Our target is a DUF4160 domain-containing protein from Rhodoplanes serenus. The site we are looking at is a mostly helical surface, where hydrophobic and charged side chains lie side by side, together with nearby loops and an acidic C-terminal tail.

Here is the target: MPTIAYFLGLSVRMFFNGHEPPHVHVRHQGFRARVMIADGAIIDGHLPPTVARILRDWTALRRDALMRNWQAAREEAPLEFIGGLEDD

And here is the starting design, a minibinder of 92 residues: DEEELEERKRQLREQMEEIYKIMRREFSPEEIERYYRAFLREFGGGYEGYFQQQEEEDEEERRRFRRFRLLLLAYLMLAEQLRYVEEEEEEQ

Structure prediction before any mutation:
Amino acid sequence: MPTIAYFLGLSVRMFFNGHEPPHVHVRHQGFRARVMIADGAIIDGHLPPTVARILRDWTALRRDALMRNWQAAREEAPLEFIGGLEDD
Amino acid sequence: DEEELEERKRQLREQMEEIYKIMRREFSPEEIERYYRAFLREFGGGYEGYFQQQEEEDEEERRRFRRFRLLLLAYLMLAEQLRYVEEEEEEQ
């Protein structure tokens, strides 16, 4: 499944036709988790505490872009790459 | 080996410098002081939710603090990685 963001050694991926609720798959240094787009909470899996806090802030700042990708993924349309630490 | 360790340290320092430049560009000195104090209250012992007490602050201020916190957490994570590399080097 496509990688939609990569920063700080974190890989964020989104599967086409994923089940509700809207979420992403995150990997970091052998850790993995599913993370809710709505609030950045871990649905399952585990991430080190600092990484989890980074993702909560990142998901909040990128929520609109993440939801656009979620909708596109449900329609099996191309996904857009989302910035990590950059701002526009 | 030593060359690989030195390259890793250089890359970490460059990433930390990039984050610092972003913070200096996006935030005034007053904002940095204010947001760093807020971060320490959140993170330090005896800390109560800063946002909960000042809840009626505007949405823009909350977004700016969240942006600052993301950058600071990224910086701190890289600093921890750098310290780890330095400790490995000393154990040689």

Every structure and every binding outcome that follows is a computer prediction, with no measurement behind it.

The binder meets the target mainly through helix 4. Its L70, L73, A74, M77 and L78 cover a patch that includes the target's L8, I54, W58, L61 and L85, while its R66 and R69 pair with the target's D57. Each round alters the best design so far, which we call the parent sequence.

## Round 1: R69H

We begin with R69H, which is predicted to bind far worse. In the parent sequence, R69 on helix 4 forms a salt bridge with the target's D57, and with histidine there, the binder cannot be placed reliably. Histidine is shorter and mostly neutral, so the lost charge pairing is a plausible cause.

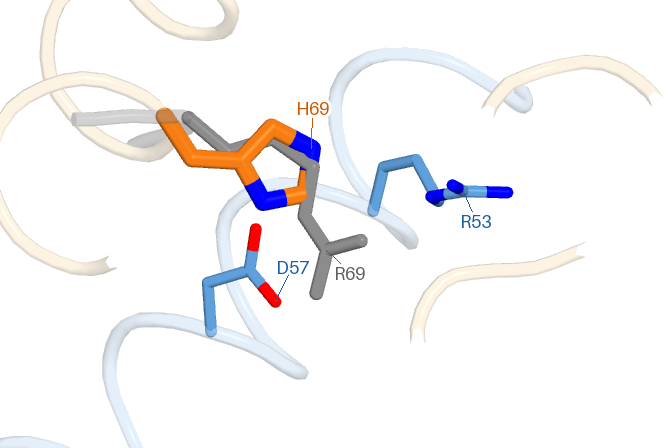
R69H is shown near the target's R53 and D57, with the old side chain in gray, the new one in orange and target residues in blue. These views use one predicted model apiece and draw its polar contacts as dashes; some don't hold up in repeat predictions, and the text doesn't count them.

## Round 2: R66Y

R66Y is expected to reduce affinity. The arginine lies against the target's D57, A60 and L61 and forms a salt bridge with D57. Tyrosine keeps the contact with A60 and L61 but loses D57, which suggests that nonpolar packing does only part of the job here.

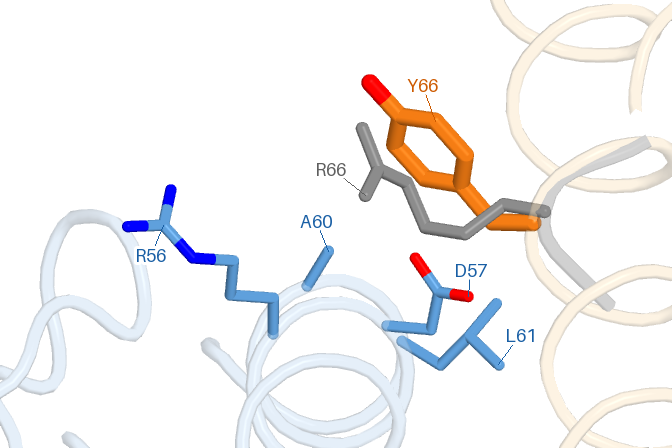
Here is R66Y beside the target's R56, D57, A60 and L61.

## Round 3: M77I

With M77I, predicted binding is much worse. The methionine rests on the target's L8, T50 and I54, whereas the variant has no dependable binding mode. Isoleucine is hydrophobic too, so the trouble may be shape, since it branches right next to the backbone.

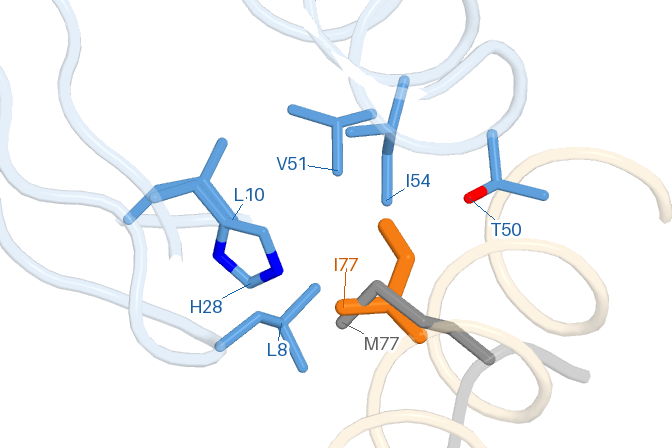
M77I appears among the target's L8, T50, V51 and I54.

## Round 4: R67W+L73K+M77F

The combination R67W+L73K+M77F is expected to reduce affinity sharply. In the parent sequence, R67 hydrogen-bonds to the backbone of the target's L85, L73 leans on the target's R53 and I54, and M77 also covers I54. No convincing complex emerges for the variant. Bulky rings or a lysine near the positive R53 could be responsible, but we cannot separate them.

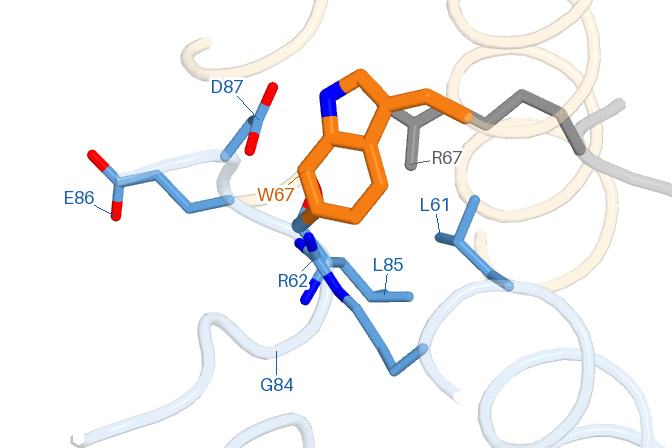
R67W is drawn with the target's L61, R62, L85, E86 and D87.

## Round 5: R66K

Next comes R66K, and it is predicted to bind far worse. Lysine keeps the positive charge, yet the binder's position becomes uncertain. Perhaps it takes arginine's reach and broad, flat tip to pair with the target's D57 while also covering A60 and L61. Tyrosine at least preserves that covering.

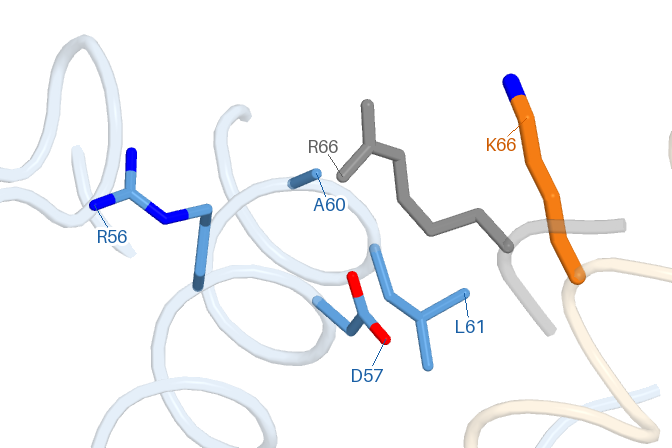
This view shows R66K with the target's R56, D57, A60 and L61.

## Round 6: F43Y+L71I+L73I

Predicted affinity falls steeply with F43Y+L71I+L73I. Beforehand, F43 on helix 2 lies against the target's R53, L71 grazes the target's L85, and L73 contacts its R53 and I54. Afterward there is no trustworthy arrangement to inspect. Isoleucine suits helices less well than leucine, which may contribute, though no single change can be blamed.

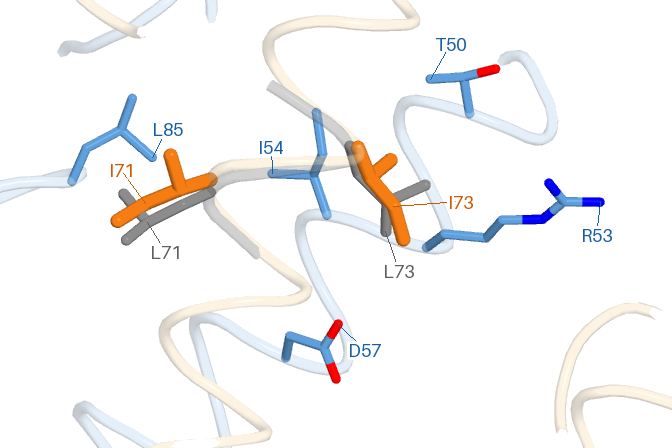
L73I and L71I are shown with the target's T50, R53, I54, D57 and L85.

## Round 7: R63K+R66E+R67P

R63K+R66E+R67P is predicted to bind much worse. The original arginines all touch the target's L61, and the variant finds no clear way to dock. Glutamate at 66 would be expected to repel the target's D57, and proline at 67 could disrupt helix 4.

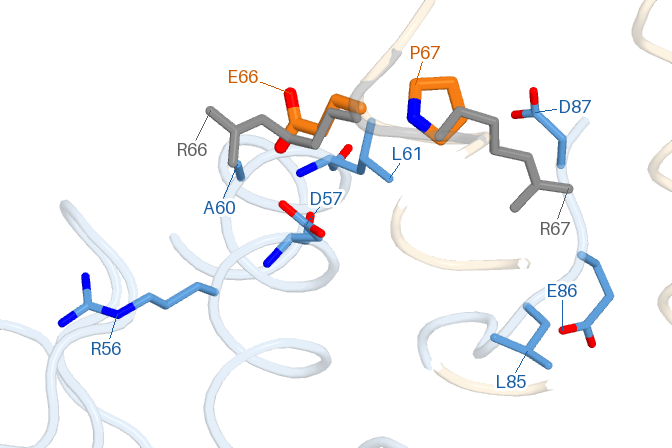
R66E and R67P are laid onto the parent's pose, near the target's D57, A60, L61, L85 and D87.

## Round 8: Q81V

Q81V is expected to reduce affinity greatly. Q81, farther along helix 4, only brushes the target's Q29, yet the valine variant cannot be positioned with any confidence. The contacts do not explain so large an effect.

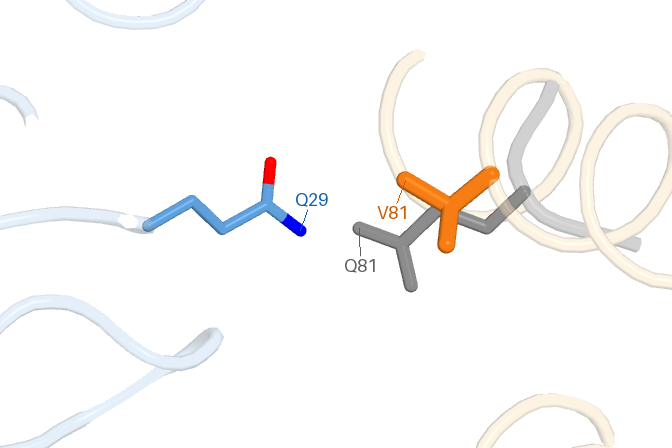
We see Q81V next to the target's Q29.

## Round 9: R69K

For R69K, the prediction is far worse binding. Lysine could in principle keep the salt bridge to the target's D57, but no well-defined complex results. In this parent sequence, positive charge alone seems insufficient, and the geometry of the contact may matter.

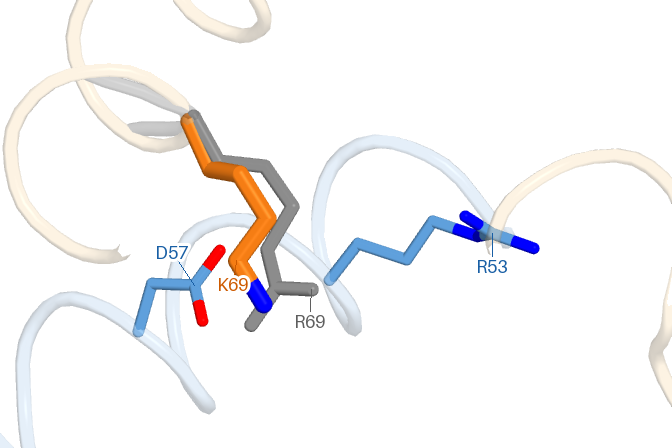
R69K is pictured with the target's R53 and D57.

## Round 10: M77L

Now M77L, which is predicted to bind better. Leucine keeps methionine's contacts with the target's T50 and I54, and trades L8 for V51. Recall isoleucine at this position: it has the same atoms, but leucine branches one carbon farther out, which probably fits both the helix and this surface more comfortably. M77L goes into the parent sequence.

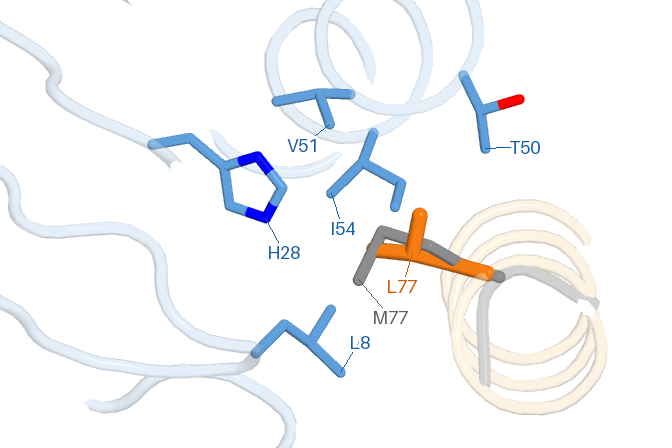
M77L is shown among the target's L8, H28, T50, V51 and I54.

## Round 11: R41I+Y47E+Q81E

R41I+Y47E+Q81E leaves predicted binding about the same. Binder positions 41, on helix 2, and 47, in a loop, have no lasting contact with the target before or after. E81 turns a glancing contact with the target's Q29 into a hydrogen bond, but the set brings no net gain and is not kept.

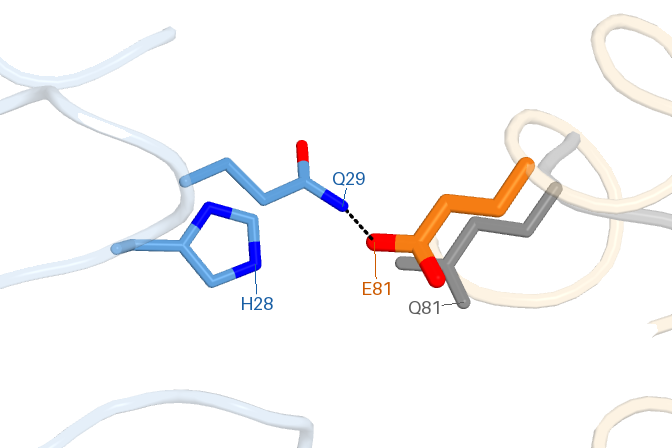
Here Q81E sits beside the target's H28 and Q29.

## Round 12: R66D+R69Q+L73I

A large loss of affinity is expected from R66D+R69Q+L73I. The set removes the arginines that pair with the target's D57, puts a negative charge in place of one, and reshapes the side chain facing the target's R53 and I54. The variant has no reliable placement. Charge mismatch is a likely contributor, though it is not isolated.

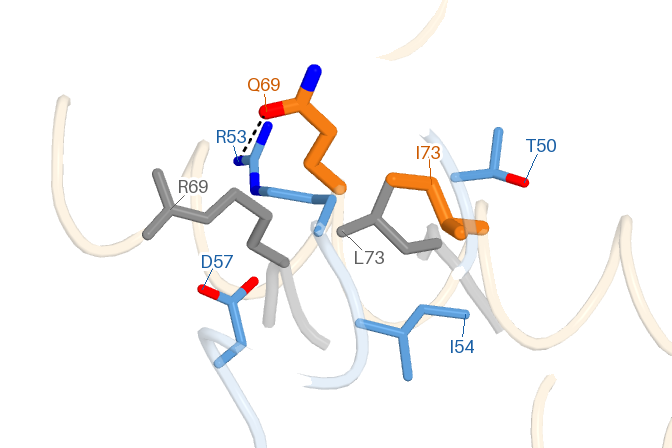
L73I and R69Q appear with the target's T50, R53, I54 and D57.

## Round 13: L70R

L70R is predicted to bind far worse. L70 sits at the heart of the interface, against the target's I54, D57, W58, L61 and L85. With arginine, no credible complex forms, presumably because burying a charge in this largely hydrophobic spot is costly.

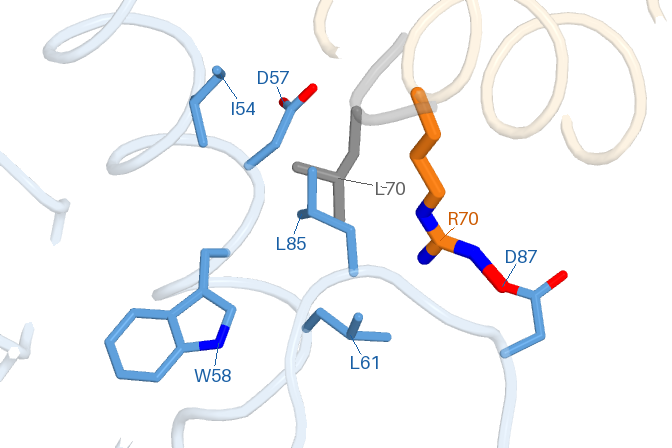
L70R is drawn with the target's I54, D57, W58, L61 and L85.

## Round 14: R63I+R67Q+L73V

Together, R63I+R67Q+L73V are expected to reduce affinity. Position 63 loses its salt bridge to the target's D88 and its hydrogen bond to the backbone of L61. Q67 keeps the hydrogen bond to the target's L85 backbone, while the smaller V73 reaches the target's I54 but no longer R53. A new salt bridge from the binder's R25 to the target's E86 apparently does not compensate, and the binder's E26 also comes close to that acid.

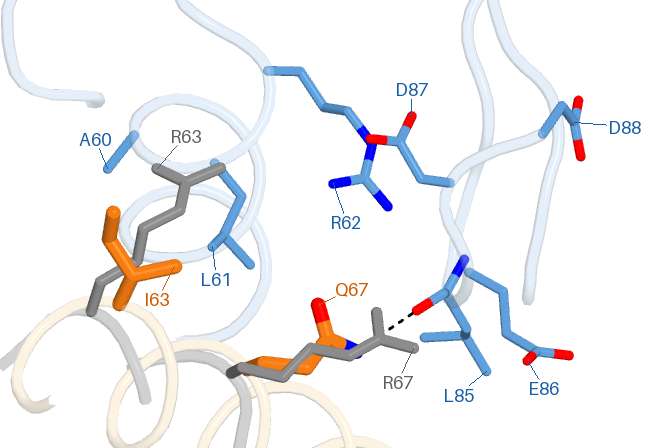
R67Q and R63I are shown near the target's L61, R62, L85, E86, D87 and D88.

## Round 15: F43Y

On its own, F43Y is predicted to bind about as well as the parent sequence. Either ring lies against the target's R53, and the hydroxyl seems to add little, so F43 stays. This casts suspicion on the isoleucines of round 6, although that round has a different parent sequence.

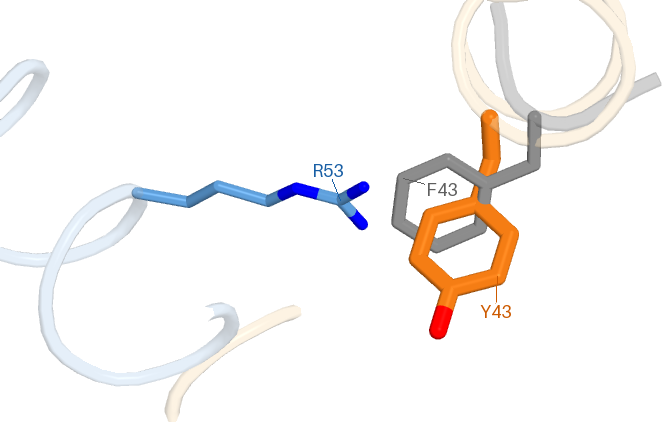
This is F43Y beside the target's R53.

## Round 16: K21R

K21R makes essentially no difference to expected affinity. Neither side chain at this helix 1 position engages the target consistently, and the change is not carried forward.

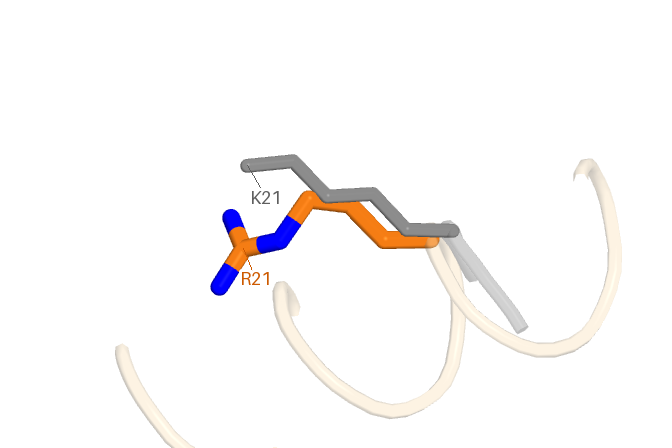
K21R is shown with no target residue near enough to draw.

## Round 17: L78N

With L78N, the design is predicted to bind worse. The leucine sits against the target's L8, which asparagine hardly reaches. A small polar amide is probably a poor partner for that hydrophobic loop residue.

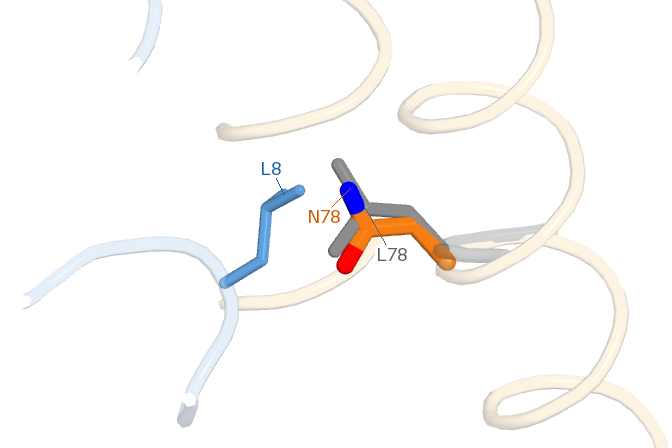
L78N appears next to the target's L8.

## Round 18: I22M+M23I+L76Q

I22M+M23I+L76Q is expected to enhance affinity. None of the original residues holds a contact with the target. Now M22 reaches from helix 1 to the target's L85, Q76 on helix 4 lightly touches the target's T50, and I23 stays out of the interface. The binder's unchanged E80 also gains a hydrogen bond to T50. The added packing and the hydrogen bond may both help, but the credit belongs to the set, and all three changes enter the parent sequence.

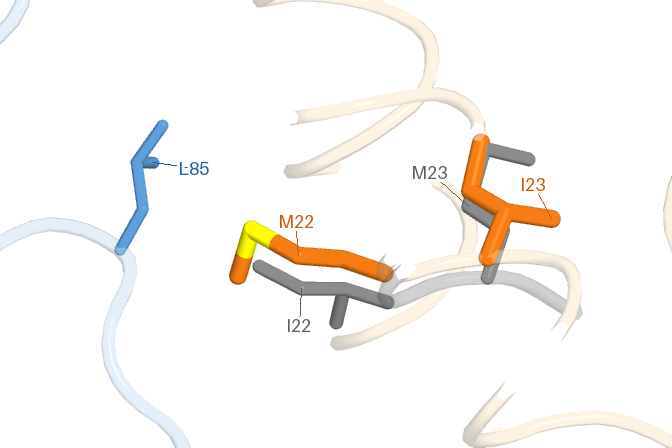
I22M and M23I are pictured with the target's L85.

## Round 19: R69H+A79Q+Q81E

Predicted binding is roughly unchanged by R69H+A79Q+Q81E. H69 replaces the salt bridge to the target's D57 with a hydrogen bond, E81 hydrogen-bonds to the target's H28 and Q29, and Q79 makes no persistent contact. The binder's L70 gains a backbone hydrogen bond to D57 and loses its contact with the target's W58. Notice that histidine is tolerated here, unlike in round 1, perhaps thanks to the improved parent sequence or the accompanying changes. The set is not adopted.

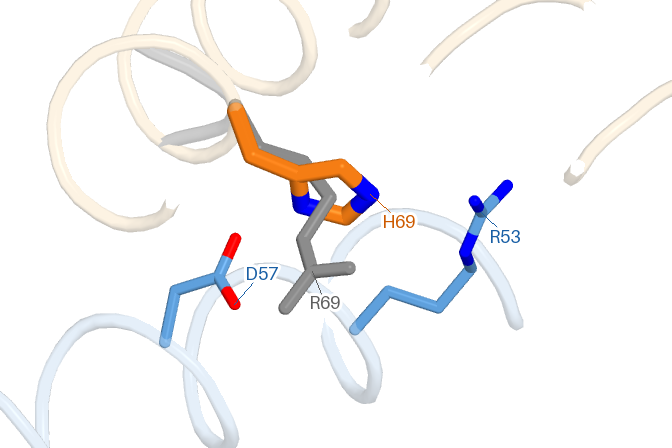
R69H is seen with the target's R53 and D57.

## What the target wants

The best design overall comes from round 18. It carries I22M+M23I+L76Q+M77L and is predicted to bind far better than the start, with a confidently modelled interface.

Here is its sequence: DEEELEERKRQLREQMEEIYKMIRREFSPEEIERYYRAFLREFGGGYEGYFQQQEEEDEEERRRFRRFRLLLLAYQLLAEQLRYVEEEEEEQ

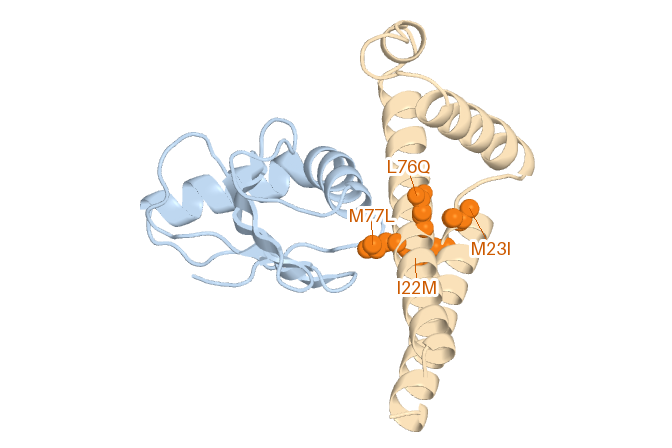
The whole final complex shows the target in pale blue and the binder in pale orange, with side chains that differ from the start as orange spheres.

The predictions favor a helix with a leucine-rich face. The binder's L70 occupies the center, L73 meets the target's R53 and I54, L77 covers the target's T50, V51, I54 and, in the final model, L8, and L78 also rests on L8. Beside this face, they favor arginines: R66 and R69 for the target's D57, and R63 and R67 toward its tail. R66 loses ground with every replacement tried, whereas position 69 accepts histidine in one setting.

At the edges, the favored design has M22 against the target's L85 and E80 bonded to its T50, though neither contribution is tested alone. Phenylalanine or tyrosine serves at binder position 43, and position 81 fares well with glutamine or, alongside other changes, glutamate.

What the predictions tell us to avoid in the binder is arginine at 70, asparagine at 78, isoleucine at 77, valine at 81, and lysine in place of arginine at 66 or 69. On this surface, matching charge or hydrophobicity appears to be only the beginning, because the shape of the side chain has to fit as well.